The target is the archaeal signal recognition particle 19 kDa protein.

Target sequence: MRITLYSEYFNEKNSRRLGRKINQKAAKNFTNEKLESILRDLKINFSTRKGAYPRTFYNESVIYDIESEIRKSSLIKIIERRLS

Starting antibody Fv, with the heavy (H:) and light (L:) chains each numbered sequentially: VH: EVQLQESGPSLVKPSQTLSLTCSVTGDSVTSRSWSWIRKFPGNKLEYMGYISSSGNSVYHPSLKSRISITRDTSKNQHYLQLSSVTTEDTATYYCANLSRDYWGEGTLVTVSA VL: DIVLTQSPATLSVTPGDSVSLSCRASQSIMDILHWYQQKSHESPRLLIKYASTLESGIPSRFSGSGSGTDFTLSINSVETEDFGMYFCQQTFGWPRTFGGGTKLEIK

All structures and binding outcomes described here come from computation, and none has been measured.

The first variant is H:S33K/L:F92E/L:R96Y. In the starting design, H:Ser33 hydrogen-bonds through its backbone to target Glu67, L:Phe92 rests against target Ile78, and L:Arg96 forms a salt bridge with target Glu69. Predicted binding is much weaker, and no reliable pose emerges. Placing a carboxylate beside a hydrophobic residue while giving up an ion pair may be costly, but the effects cannot be separated. The starting design remains the current lead.

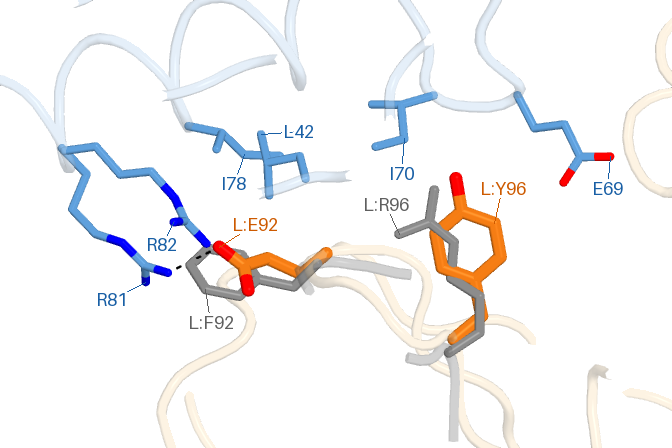
L:F92E and L:R96Y near target Glu69, Ile78 and Arg81, with old side chains in gray, new ones in orange and target residues in blue. Dashes in these pictures mark polar contacts in a single prediction; some don't hold up in repeat predictions, and the text doesn't count them.

H:S52R/L:Y50P/L:F92W follows. H:Ser52 grazes target Asn45 and Glu67, and L:Phe92 touches Ile78. L:Tyr50 lies against target Arg71 and Ser74 and hydrogen-bonds to the Arg71 backbone. The combination is predicted to destabilize the complex severely, leaving its geometry uncertain. Proline cannot supply the tyrosine's hydrogen bond, and either of the larger side chains might crowd the interface.

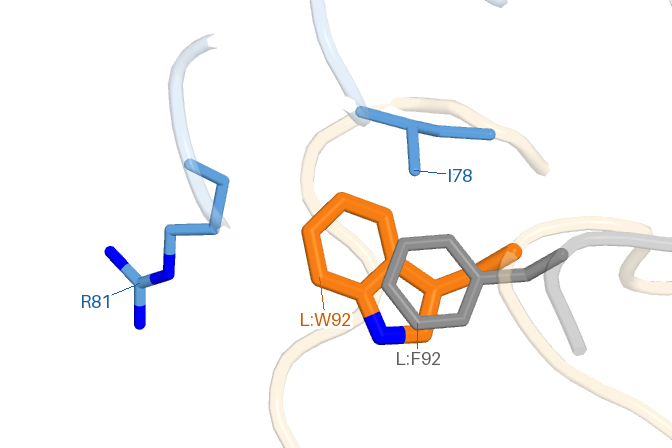
L:F92W beside target Ile78 and Arg81.

H:V58L lengthens a CDR-H2 side chain that sits against target Lys43. This is predicted to diminish binding sharply. With no trustworthy pose, the cause is unclear, although the space beside the lysine may suit a compact, β-branched valine better than leucine.

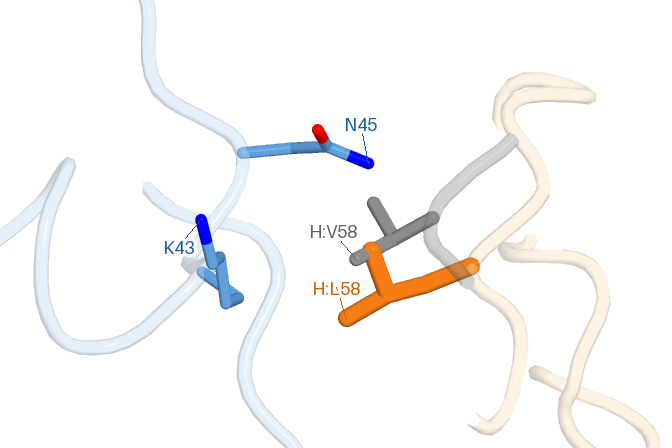
H:V58L with target Lys43 and Asn45.

L:I29E puts a charge into CDR-L1, replacing an isoleucine that has no lasting contact with the target. Predicted binding is weaker. The glutamate also stays clear of the target, but the salt bridge between L:Asp31 and target Arg71 disappears. The isoleucine probably supports the loop from within, so replacing it could shift its neighbors.

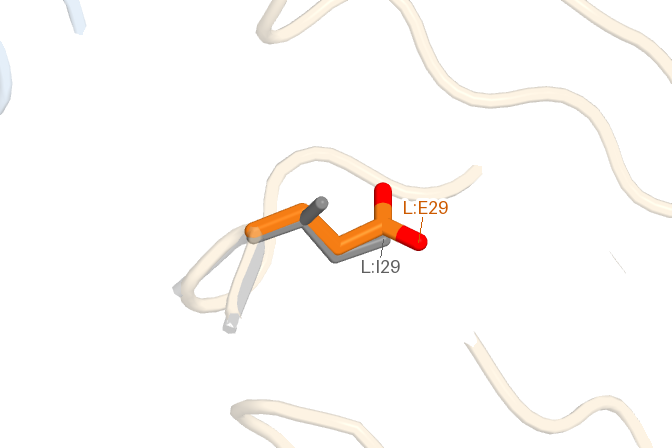
L:I29E, with no target residue near enough to be drawn.

In H:R32Y/H:S52K/H:N56Q, the outgoing H:Arg32 brushes target Glu67, H:Ser52 lightly touches Asn45 and Glu67, and H:Asn56 hydrogen-bonds to Asn45. The modelled complex is far less stable and has no dependable arrangement. Longer side chains at H:52 and H:56 may not fit around Asn45, though no single replacement can be blamed.

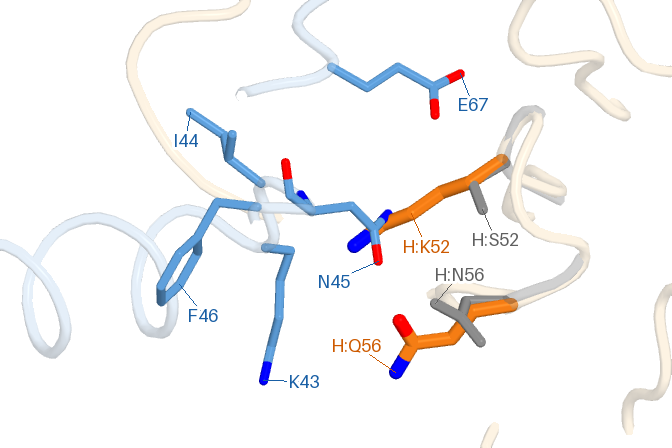
H:S52K and H:N56Q near target Lys43, Asn45 and Glu67, with the variant laid onto the earlier design's pose.

H:S54R replaces a serine that only skims target Glu67. Predicted binding is essentially unchanged. The arginine is just as marginal and forms no salt bridge, suggesting that this position faces mostly solvent. The serine is kept.

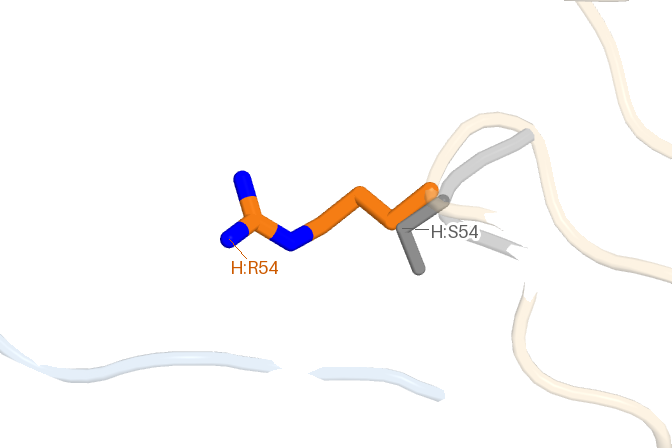
H:S54R, with no target residue within drawing range.

H:R32P/H:N56I/L:R96P replaces the arginine bordering target Glu67, the asparagine bonded to Asn45 and the arginine paired with Glu69. Predicted binding falls steeply, and the antibody cannot be placed with confidence. None of the new side chains can hydrogen-bond, and the prolines may also distort their loops.

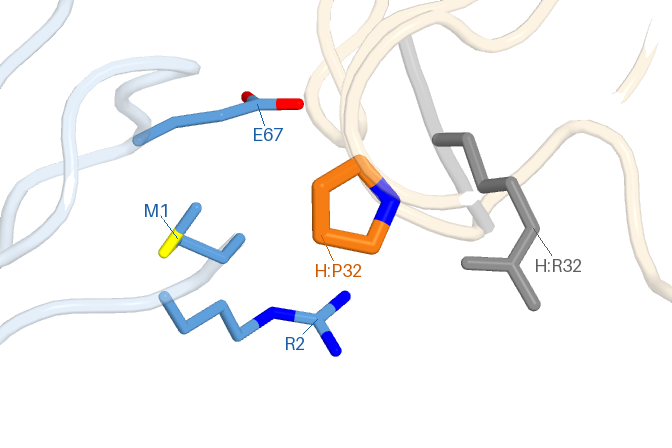
H:R32P near target Met1, Arg2 and Glu67.

L:T91L alters a CDR-L3 threonine that just reaches target Ile70. The replacement is predicted to stabilize the complex. Leucine now packs against Ile70, and its longer, wholly nonpolar side chain probably fills space that threonine leaves open. This variant becomes the current lead.

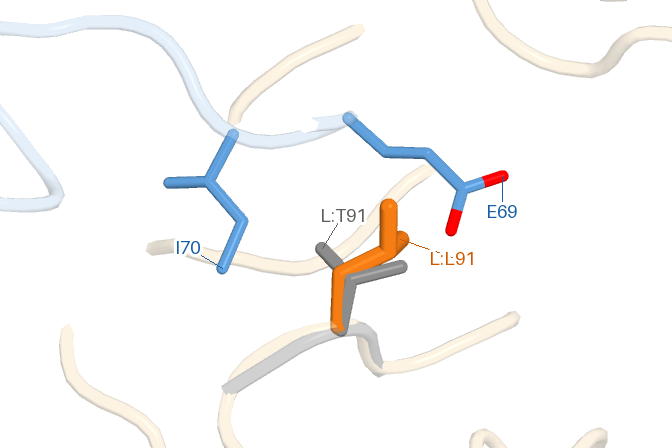
L:T91L beside target Glu69 and Ile70.

H:S52G removes a side chain that, in the current lead, rests on target Asn45. Predicted binding holds about level. Glycine makes only glancing contact with Asn45 and Glu67, so the serine seems to contribute little. The replacement is not carried forward.

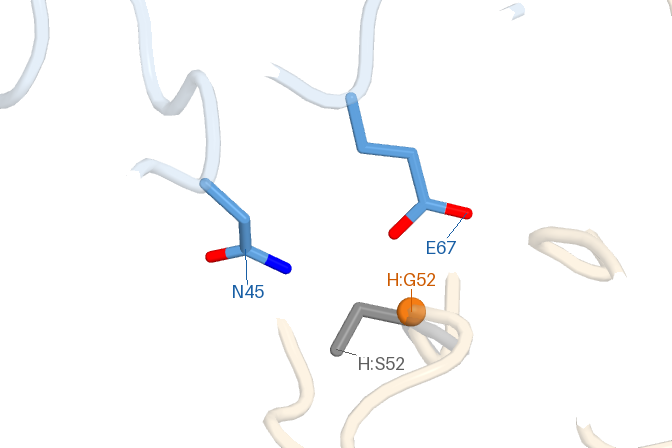
H:S52G with target Asn45 and Glu67.

The next variant is H:S52T/L:I32M/L:Y50W. H:Ser52 contacts target Asn45, L:Ile32 nestles against Ser74 and Ile78, and L:Tyr50 lies along Arg71 while bonding to its backbone. Together the replacements are predicted to diminish binding greatly, and no clear pose survives. Each changes the shape of a contacting side chain, and tryptophan lacks tyrosine's hydroxyl, so several causes are possible.

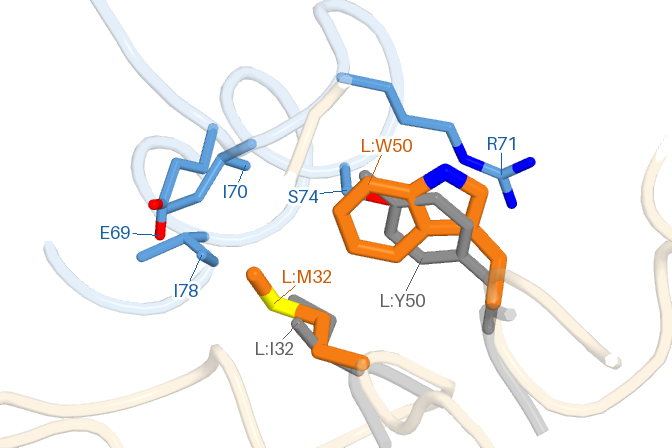
L:Y50W and L:I32M near target Ile70, Arg71, Ser74 and Ile78.

H:Y50V shortens the heavy-chain tyrosine that hydrogen-bonds to the backbone of target Lys43. The predicted stability of the complex stays about the same. Valine makes no persistent target contact, which implies that the tyrosine's bond brings little net gain, perhaps because water satisfies the same groups in the unbound proteins. The current lead stands.

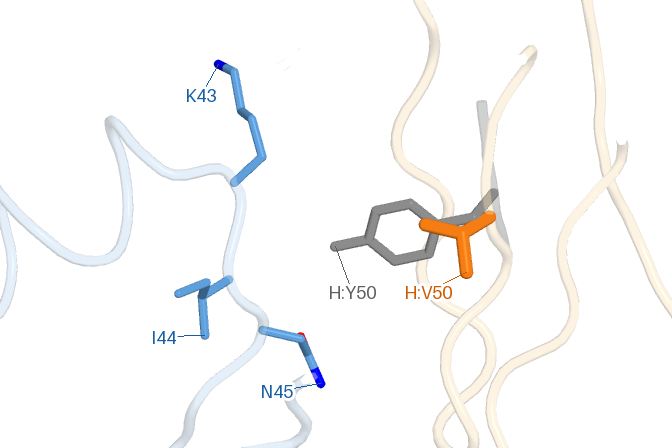
H:Y50V near target Lys43, Ile44 and Asn45.

In H:V58G/H:S99D/L:W94F, both H:Val58 and L:Trp94 start out against target Lys43, while H:Ser99 in CDR-H3 brushes Met1, Ser68 and Glu69. This set is predicted to destabilize the complex. Glycine loses the contact, although L:Phe94 touches Leu42 and Lys43 and H:Tyr50 now meets Lys43. Like charges also approach each other: H:Lys64 comes close to Lys43, and H:Asp99 skirts Glu69 as well as Met1. Repulsion and the missing valine could each contribute.

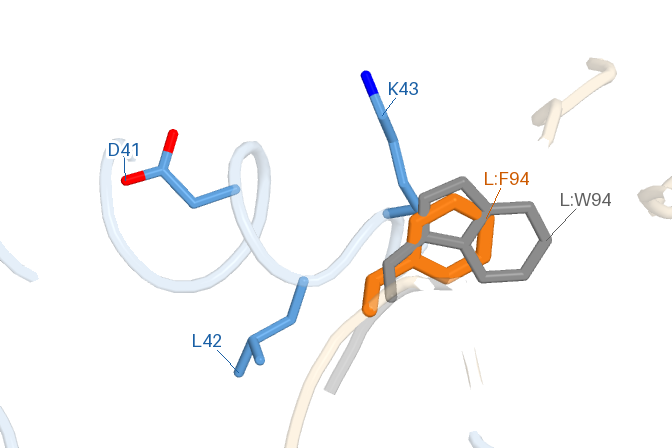
L:W94F beside target Asp41, Leu42 and Lys43.

H:S52R/H:S53H/L:Y50W replaces the serine on target Asn45, the adjacent serine that hydrogen-bonds to Arg2 and Glu67, and the tyrosine on Arg71. Predicted binding is far weaker, with no credible pose. Every variant that enlarges H:52 or replaces L:Tyr50 has fared this way, hinting at tight sites, but neither change has been tested alone.

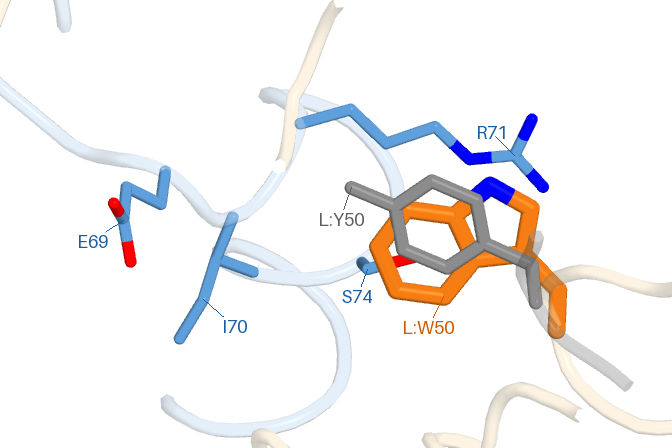
L:Y50W near target Glu69, Ile70, Arg71 and Ser74.

L:G93T adds a side chain at a CDR-L3 position with no regular target contact. Predicted binding is stronger. The threonine hydrogen-bonds to target Arg82, and framework residue H:Tyr47 gains packing against Glu69. The new bond is a likely reason, and threonine may also make the loop less flexible. This variant, which retains L:T91L, is now the current lead.

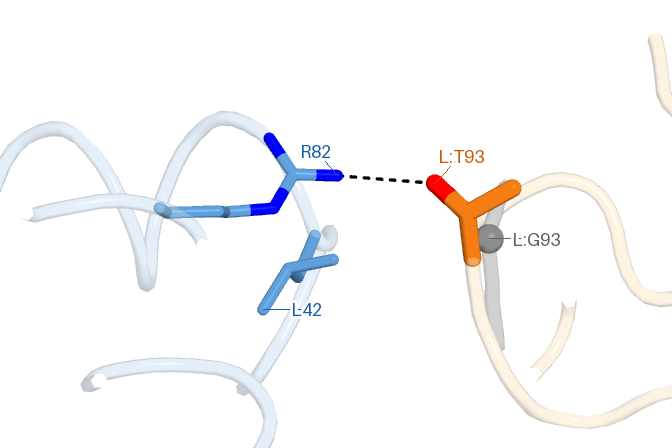
L:G93T with target Leu42 and Arg82.

H:Y50R/H:S52G/L:R96Y combines replacements in CDR-H2 and CDR-L3. Beforehand, H:Tyr50 hydrogen-bonds to target Asn45 and the Lys43 backbone, H:Ser52 leans on Asn45, and L:Arg96 pairs with Glu69. The variant is predicted to boost binding and becomes the current lead.

H:Arg50 keeps the bond to the Lys43 backbone and takes over the salt bridge to Glu69, while H:Gly52 only grazes Asn45 and Glu67. L:Tyr96 and L:Leu91 pack against Glu69, and L:Ile32 reaches Ile70. H:Ser33 trades its bond to Glu67 for one to Glu69, with which H:Tyr47 loses contact. L:R96Y also appears in the much weaker first variant, so its value may depend on another arginine serving Glu69. The gain cannot be assigned to any one replacement.

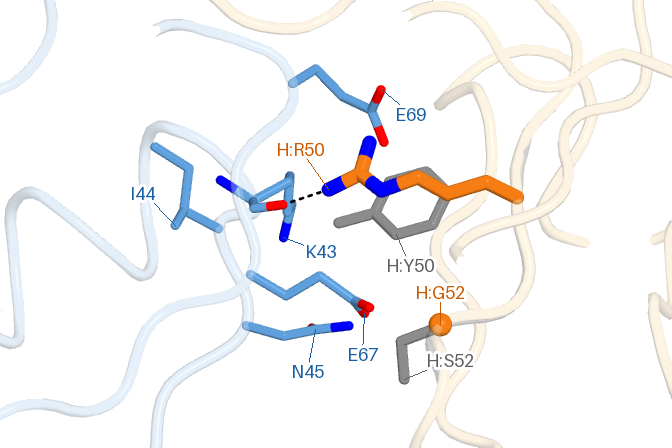
H:Y50R and H:S52G near target Lys43, Asn45, Glu67 and Glu69.

The best design overall is therefore H:Y50R/H:S52G/L:T91L/L:G93T/L:R96Y. Its interface is modelled with confidence, and its predicted binding is much stronger than that of the starting design.

Final sequences: VH: EVQLQESGPSLVKPSQTLSLTCSVTGDSVTSRSWSWIRKFPGNKLEYMGRIGSSGNSVYHPSLKSRISITRDTSKNQHYLQLSSVTTEDTATYYCANLSRDYWGEGTLVTVSA VL: DIVLTQSPATLSVTPGDSVSLSCRASQSIMDILHWYQQKSHESPRLLIKYASTLESGIPSRFSGSGSGTDFTLSINSVETEDFGMYFCQQLFTWPYTFGGGTKLEIK

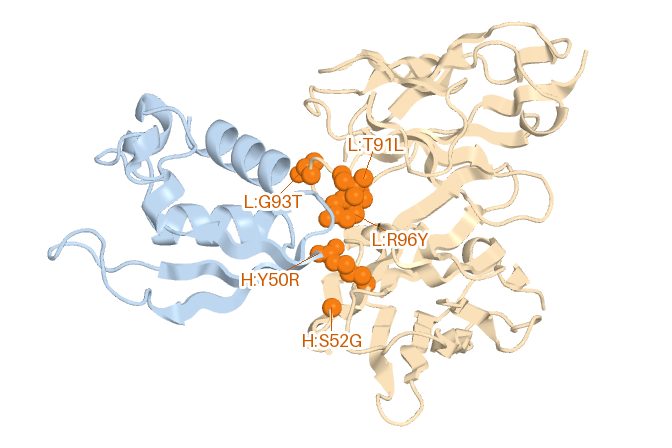
The whole final complex, with the target in pale blue, the antibody in pale orange and side chains that differ from the start as orange spheres.

Against this target, the predictions favor nonpolar packing combined with well-placed polar partners. Target Ile70, Lys77 and Ile78 take hydrophobic side chains, supplied by L:Met30, L:Ile32, L:Leu91 and L:Phe92. The basic residues nearby take an aspartate and hydroxyl groups: L:Asp31 and L:Tyr50 at Arg71, L:Ser28 at Arg81 and L:Thr93 at Arg82. Target Glu69 is best served by H:Arg50, with H:Ser33 and L:Tyr96 alongside. H:Ser53 holds Glu67, while H:Val58 and L:Trp94 flank Lys43.

The predictions argue against leucine or glycine at H:58 and an acidic residue at L:29, though the glycine was tested only in combination. Combined variants also suggest avoiding bulk at H:52, loop prolines, replacement of L:Tyr50, like charges near Lys43 or Glu69, and leaving Glu69 without a positive partner.